Designing a nanobody against a four helix bundle protein

The target was a four helix bundle protein from Bacteroidota: MQNFKELHIWQESMELVKEIYIITSAYPEAEKFGLVQQMRRAAVSIPSNIAEGAGRNSLLEFKRFLTISISSSNELETQLGISEMMDFIEEDVSKELQHKINILRKRVYSFIKAIDHSTNTISKT

The starting nanobody (VHH), numbered sequentially along its chain, was: QVQLQESGGGLVQAGGSLRLSCTVSGRTPGSDALGWFRQAAGKGREFVAAMYVGSDLSYHTDSVKGRFTISKDSAKNTMYLQMNSLKPEDTAVYYCAHRGRYTGRLSRPDDYNWGQGTQVTVSS

Predicted structure:
Amino acid sequence: MQNFKELHIWQESMELVKEIYIITSAYPEAEKFGLVQQMRRAAVSIPSNIAEGAGRNSLLEFKRFLTISISSSNELETQLGISEMMDFIEEDVSKELQHKINILRKRVYSFIKAIDHSTNTISKT
Amino acid sequence: QVQLQESGGGLVQAGGSLRLSCTVSGRTPGSDALGWFRQAAGKGREFVAAMYVGSDLSYHTDSVKGRFTISKDSAKNTMYLQMNSLKPEDTAVYYCAHRGRYTGRLSRPDDYNWGQGTQVTVSS
Repeated sequence: MQNFKELHIWQESMELVKEIYIITSAYPEAEKFGLVQQMRRAAVSIPSNIAEGAGRNSLLEFKRFLTISISSSNELETQLGISEMMDFIEEDVSKELQHKINILRKRVYSFIKAIDHSTNTISKT
Repeated sequence: QVQLQESGGGLVQAGGSLRLSCTVSGRTPGSDALGWFRQAAGKGREFVAAMYVGSDLSYHTDSVKGRFTISKDSAKNTMYLQMNSLKPEDTAVYYCAHRGRYTGRLSRPDDYNWGQGTQVTVSS
């Protein structure tokens, strides 16, 4: 059983959640139950699914939850694009957050790749 | 109420550097913004740069990108504007500014509270 708090992908995703809460606190009040709520839900889902997967007894289950985290990161990136289109944030702010999402996504994919190699090796023996 | 005190202005030759400081008193949640505006003689106030209190996310106006850098030291409750490669066109009174209640982009001037200002003069 791996301590999920020691995973870099979890730590980085938690920092991303903090930044999403910071920027969405500056969105118009009309978005409180719209884009703000949706973005915060998508952001929180990323580390939540990493932690859920790390708690499973199976590398295949871990991979499944990591895939959900990737899907949530795509949703969040789309919502950042919408935020930029609506002039809620500057392009520079949006691009920096999208860059952080891309780095995180690449690290999660690398983790999944390592799981695929391990499970493929195990099943051939 | 947030209190703002600027310092670090002065006279500098073109191509030189200055660092402006702003000490911030009072509560500033992470979603607040801190920034710098400037006003040249006979002109309106112009946005220079701003950042969120709780992150390193920032925005600089195009005319200062690559030359000016906004930063903060949360332990000292101080915001800085590092100004490099200064030009005579940068001559202005520089104002530290704080915005507590959102409302969209960092560069948006609405709802900023202003400090007293510090003069920066760039000679040719």

All structures and outcomes below came from computational prediction, and none was tested by experiment.

Design 1. The swap Leu106Thr, in the binder's CDR3, was predicted to bind worse than the starting nanobody. Leu106 had formed a hydrogen bond through its backbone to Glu90, in a target loop. With threonine, the binder could not be placed reliably on the target. Threonine is shorter and branches close to the backbone, which may have disturbed CDR3, but the uncertain structure left this unconfirmed. The starting nanobody remained the current lead.

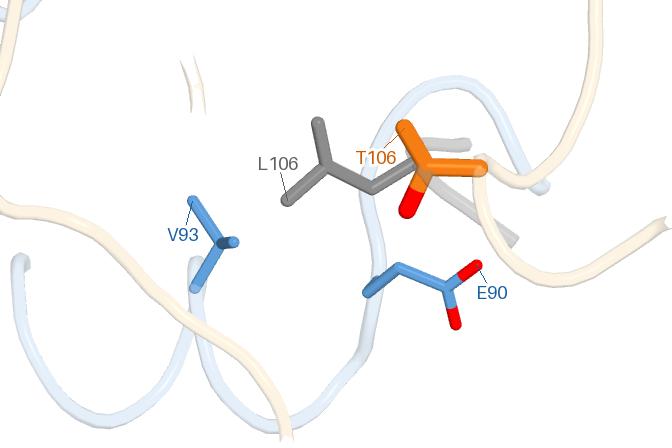
Leu106Thr near target Glu90 and Val93, with the old side chain in gray, the new one in orange and the target's residues in blue. Each close-up shows one of several predicted models, with close polar atoms joined by dashes; only those that persist from model to model count as bonds in the text.

Design 2. Gly30Asp, in CDR1, was expected to enhance affinity. Glycine had only grazed Ile22 on a target helix. Aspartate rested against that isoleucine and formed a salt bridge with the target's Lys18. The gain probably came from filling a nearly unused position with a short side chain whose negative charge complemented the lysine. This design became the current lead.

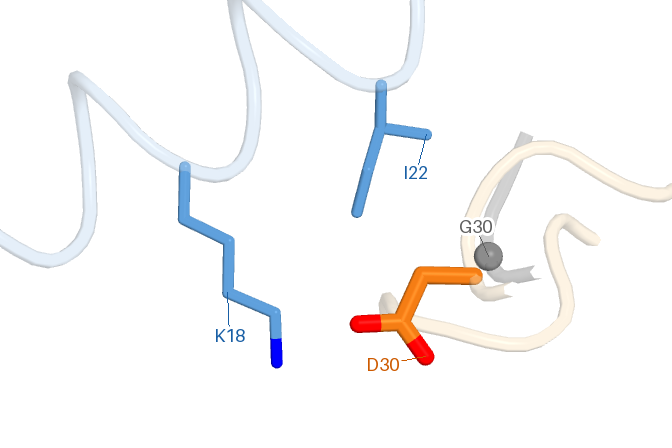
Gly30Asp with target Lys18 and Ile22.

Design 3. The calculation favored Arg105Lys, in CDR3. Arginine had lain along the target's Asp87, Ile89 and Glu90, forming a salt bridge with Asp87, and lysine did the same. Both offer a positive charge on a long, flexible stem, which suits an acidic loop. Lysine's smaller tip may have fitted more easily, although the contacts did not explain the difference. The swap joined Asp30 in the current lead.

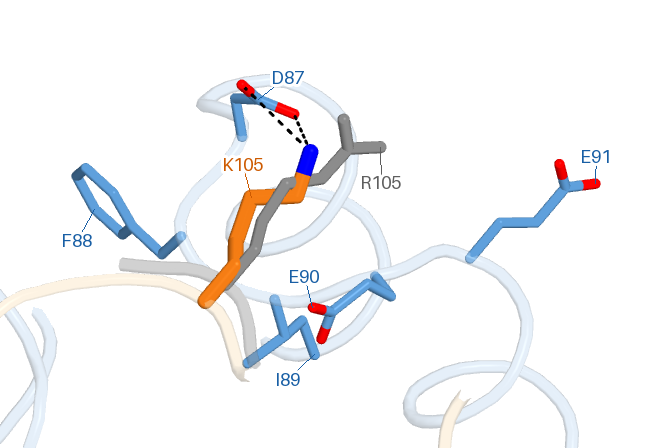
Arg105Lys beside the target stretch from Asp87 to Glu91.

Design 4. For Ser107Lys, in CDR3, the predicted effect was strongly negative. Serine had hydrogen bonded to the target's Glu90 through both backbone and side chain. Lysine kept the backbone bond, leaned on Glu90 and formed a salt bridge with target Asp92, but the hydroxyl's bond was gone. Elsewhere, the binder's Leu57 and Tyr59 changed partners, and its Asp30 lost the salt bridge to target Lys18. The new charge pair apparently could not repay this wider disruption, and Ser107 was kept.

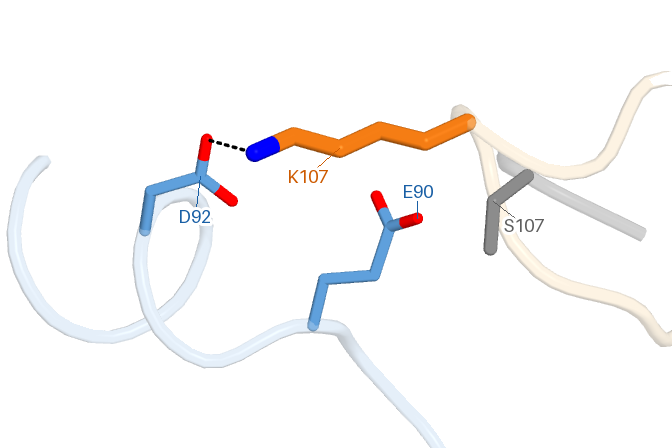
Ser107Lys with target Glu90 and Asp92.

Design 5. Leu106Met left the predicted affinity essentially unchanged. Methionine made the same backbone hydrogen bond to the target's Glu90 as leucine. Such a bond needs no particular side chain, only a backbone held in the right place. Methionine, close to leucine in size and hydrophobicity, presumably preserved that shape where threonine had not. The current lead retained leucine.

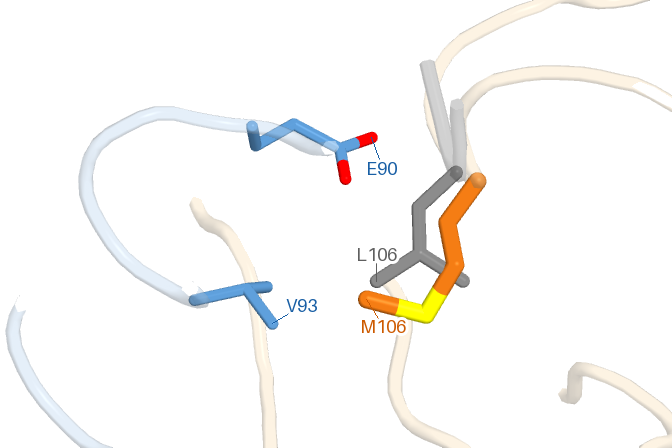
Leu106Met near target Glu90 and Val93.

Design 6. The calculation was indifferent to Ser55Thr, in CDR2. In the current lead, Ser55 formed a hydrogen bond with Glu19 on a target helix. Threonine, which also carries a hydroxyl, kept this bond and added contact with target Ile22. The shared hydroxyl seemed to matter more than the extra methyl group, and the swap was not carried forward.

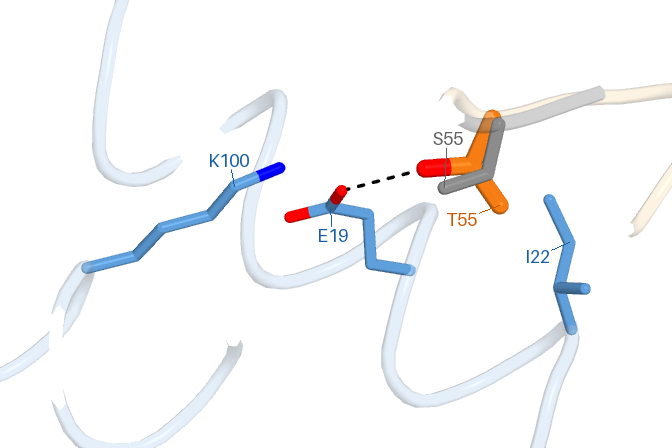
Ser55Thr with target Glu19, Ile22 and Lys100.

Design 7. Leu106Arg was predicted to bind far worse. In place of leucine's backbone bond to target Glu90, arginine made a salt bridge with that residue, touched Ile89 and hydrogen bonded to the backbone of Phe88. The binder's His60 and Arg101 also found partners in target Asp92 and Glu29. However, binder Gly104 lost its backbone bond to target Ala26, and binder Lys105 left Ile89 and Glu90. Arginine seemed to have pulled CDR3 into a less favorable arrangement, so Leu106 stayed.

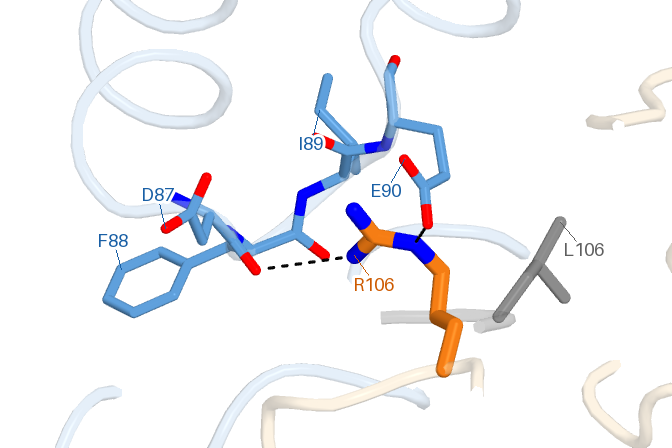
Leu106Arg with target Asp87, Phe88, Ile89 and Glu90, the old binder laid onto the new pose.

Design 8. Leu57Ser, in CDR2, was expected to reduce affinity sharply. Leucine had nestled against Glu19, Glu96 and Leu97 on the target's helices, where a hydrophobic side chain can cover both another leucine and the carbon stems of glutamates. Serine only brushed Glu19, Val93 and Leu97, and the binder's Gly54 lost its backbone bond to target Lys18. Removing the hydrophobic bulk probably loosened this part of CDR2. The swap was dropped.

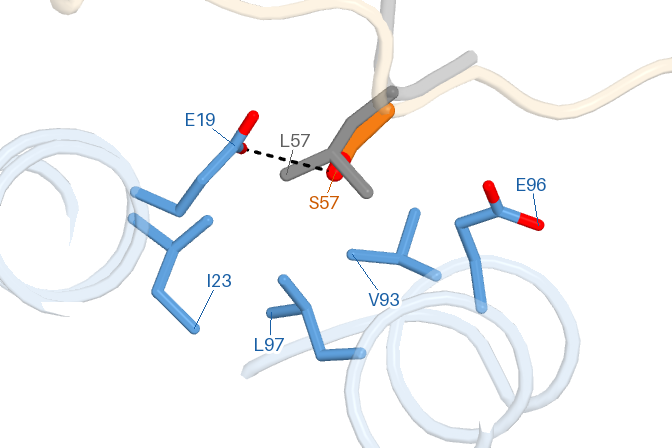
Leu57Ser among target Glu19, Ile23, Val93, Glu96 and Leu97.

Design 9. Leu57Tyr was strongly disfavored by the calculation. Whereas leucine had sat against the target's Glu19, Glu96 and Leu97, the tyrosine design yielded no trustworthy binding arrangement, so its contacts could not be read. A long, rigid ring may have been too large for the space. Together with the serine result, this suggested a site that required a hydrophobic side chain of about leucine's size. Leu57 was retained.

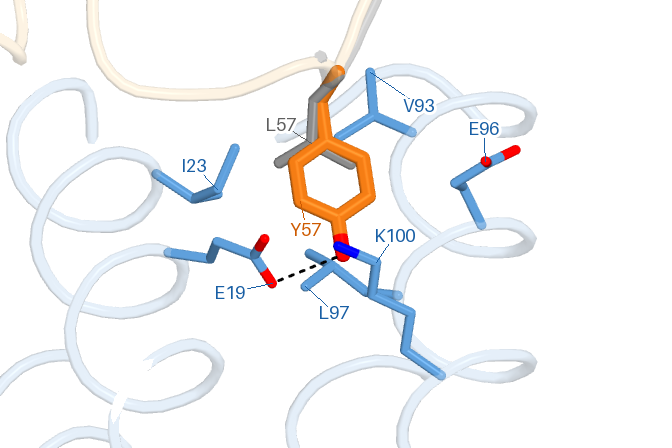
Leu57Tyr among target Glu19, Ile23, Val93, Glu96, Leu97 and Lys100.

Design 10. With Ser31Asp, in CDR1, the predicted effect was neutral. Serine had made only faint contact with the target's helical Ile22 and Ser25. Aspartate pressed more closely against both and hydrogen bonded to Ser25. Unlike the binder's Asp30, it gained no positively charged partner, so the cost of drawing a carboxylate out of water may have cancelled the benefit. The current lead kept Ser31.

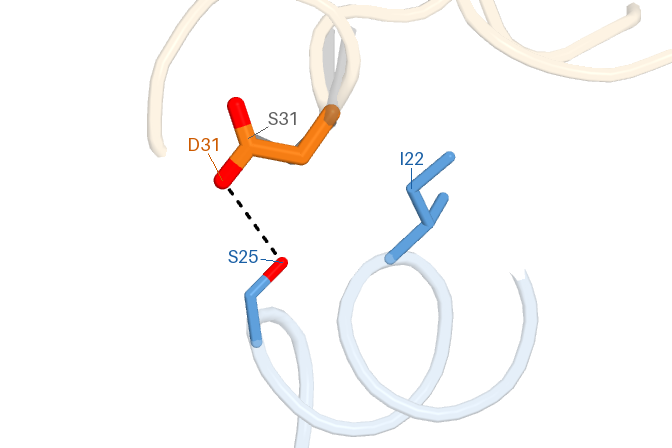
Ser31Asp with target Ile22 and Ser25.

Design 11. Asp56Arg, in CDR2, was predicted to bind about as well as the current lead. Aspartate and arginine each had only a glancing contact with the target's Glu19. Reversing the charge near a glutamate could in principle help, but no salt bridge formed. The position was probably too peripheral for its charge to matter, and the swap was not adopted.

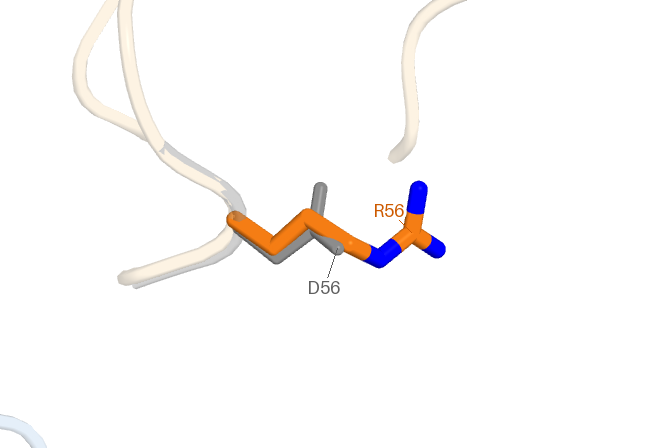
Asp56Arg, with no target residue close enough to be drawn.

Design 12. A large loss of affinity was predicted for Lys105Tyr. Tyrosine still lay along the target's Asp87, Ile89 and Glu90, but an ordinary hydrogen bond replaced lysine's salt bridge to Asp87. The binder's Leu106 gained contact with Glu90, while its Ser107 lost the side-chain bond to that residue. Since arginine and lysine had both fared much better here, the acidic loop appeared to prefer a flexible, positive side chain to a neutral ring. Lys105 stayed.

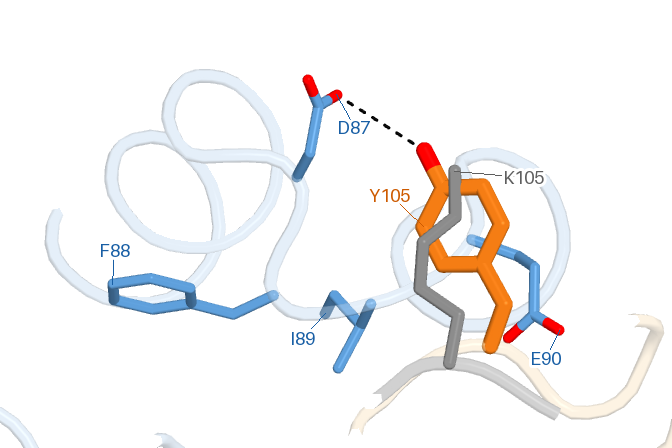
Lys105Tyr with target Asp87, Phe88, Ile89 and Glu90.

Design 13. Tyr102Gly, in CDR3, was predicted to bind better. Tyrosine had rested on Ala26 of a target helix, and glycine scarcely reached it. Nearby, however, the binder's Lys105 gained a backbone-to-backbone hydrogen bond with target Phe88. Removing the ring and adding glycine's flexibility may have let CDR3 settle more closely against the target loop, a change worth more than the contact given up. This design became the current lead, carrying Asp30 and Lys105 with it.

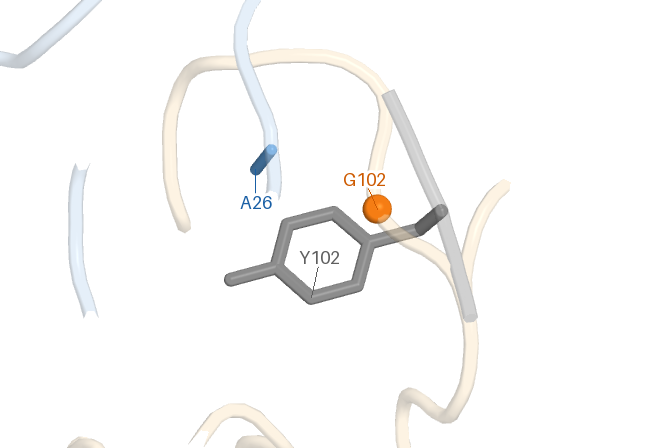
Tyr102Gly beside target Ala26.

Design 14. The calculation heavily disfavored Arg99Ile, in CDR3. Arginine had only skimmed the target's Ala26, and isoleucine made no lasting contact. Larger changes appeared elsewhere: binder Ser55 and Gly104 lost their hydrogen bonds to target Glu19 and Ala26, and binder Lys105 lost close contact with Asp87. New contacts from the binder's Leu57, His60 and Thr103 did not compensate. Arg99 may therefore have acted indirectly, by supporting the shape of CDR3, and it was kept.

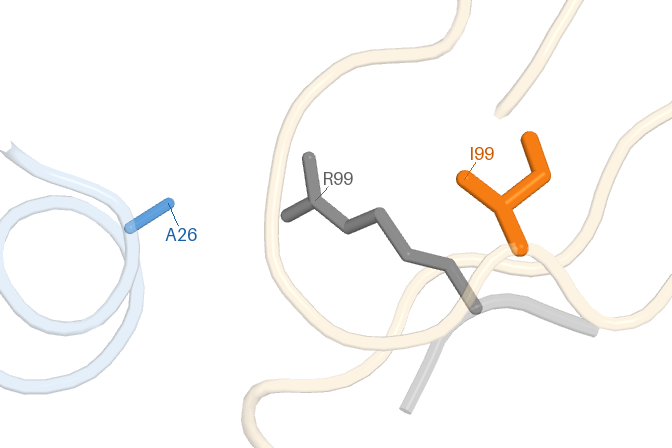
Arg99Ile near target Ala26.

Design 15. Tyr59Phe, in CDR2, was expected neither to enhance nor to reduce affinity. Both rings lay against the target's Glu90 and Asp92, where the loop led into a helix. The two residues differ only by a hydroxyl, so the ring itself seemed to supply the useful contact, even on this acidic surface. The current lead kept tyrosine.

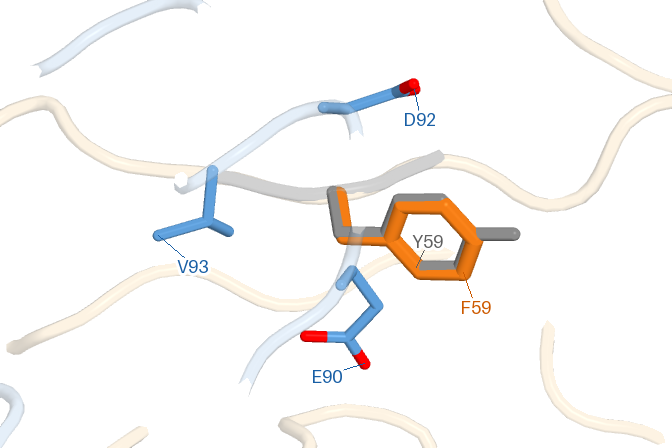
Tyr59Phe with target Glu90, Asp92 and Val93.

Design 16. The predicted effect of Arg99Asn was markedly negative. Arginine's slight contact with target Ala26 disappeared, asparagine found no stable partner, and the binder's Lys105 lost its backbone bond to target Phe88. A hydrophobic and a polar replacement had now both weakened CDR3 contacts in the model. This suggested that arginine's length or charge helped to position the loop, although the target contacts did not show how. The swap was rejected.

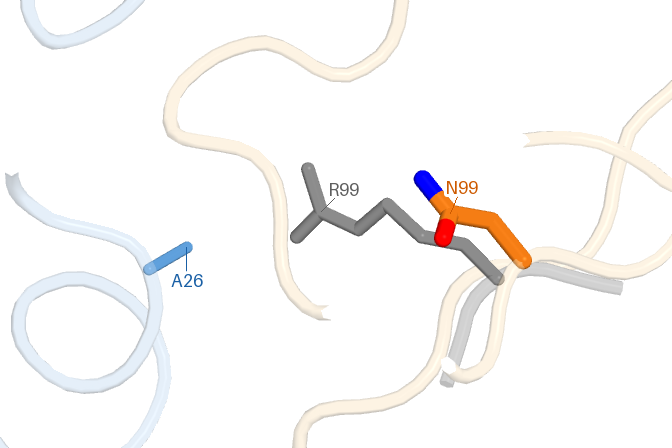
Arg99Asn near target Ala26.

The best design overall was design 13, which carried Gly30Asp + Arg105Lys + Tyr102Gly. It was predicted to bind far better than the starting nanobody, and its interface was modelled with confidence.

Its sequence was: QVQLQESGGGLVQAGGSLRLSCTVSGRTPDSDALGWFRQAAGKGREFVAAMYVGSDLSYHTDSVKGRFTISKDSAKNTMYLQMNSLKPEDTAVYYCAHRGRGTGKLSRPDDYNWGQGTQVTVSS

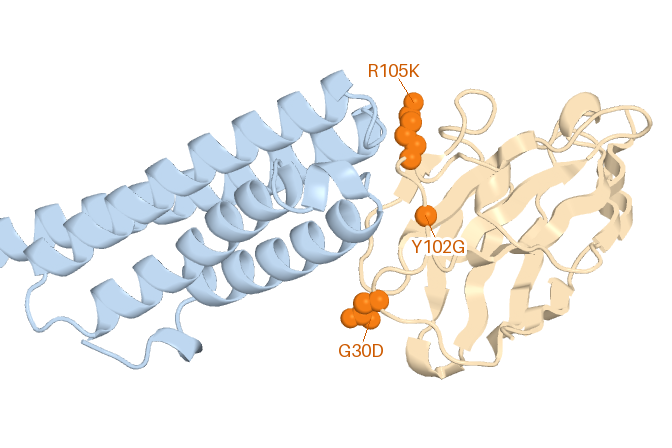
The whole final complex, with the target in pale blue, the binder in pale orange and the side chains that differ from the start as orange spheres.

Along the target's helices, the predictions favored a short acidic residue at binder position 30 to pair with Lys18, a small hydroxyl-bearing residue at 55 for Glu19, and leucine at 57 against Glu19, Glu96 and Leu97. The binder's Tyr52 covered target Ile22 and Ile23, its Gly54 backbone bonded to Lys18, and its Gly104 backbone bonded to Ala26, although these positions were never varied.

Around the target's acidic loop, the predictions favored a positive side chain at binder position 105 for Asp87, with lysine ahead of arginine, and glycine over tyrosine at 102. They preferred leucine or methionine at 106 and serine at 107, preserving the hydrogen bonds to Glu90. Either tyrosine or phenylalanine served at 59, while the unvaried framework residue Lys65 formed a salt bridge with target Asp92.

The changes to avoid, according to the predictions, were a much smaller or larger side chain at binder position 57, a neutral ring at 105, threonine at 106, and replacement of Arg99 despite its slight direct contact. Extra positive charge at 106 or 107 was also disfavored: even beside acidic target residues, a new salt bridge did not pay when existing hydrogen bonds were lost with it.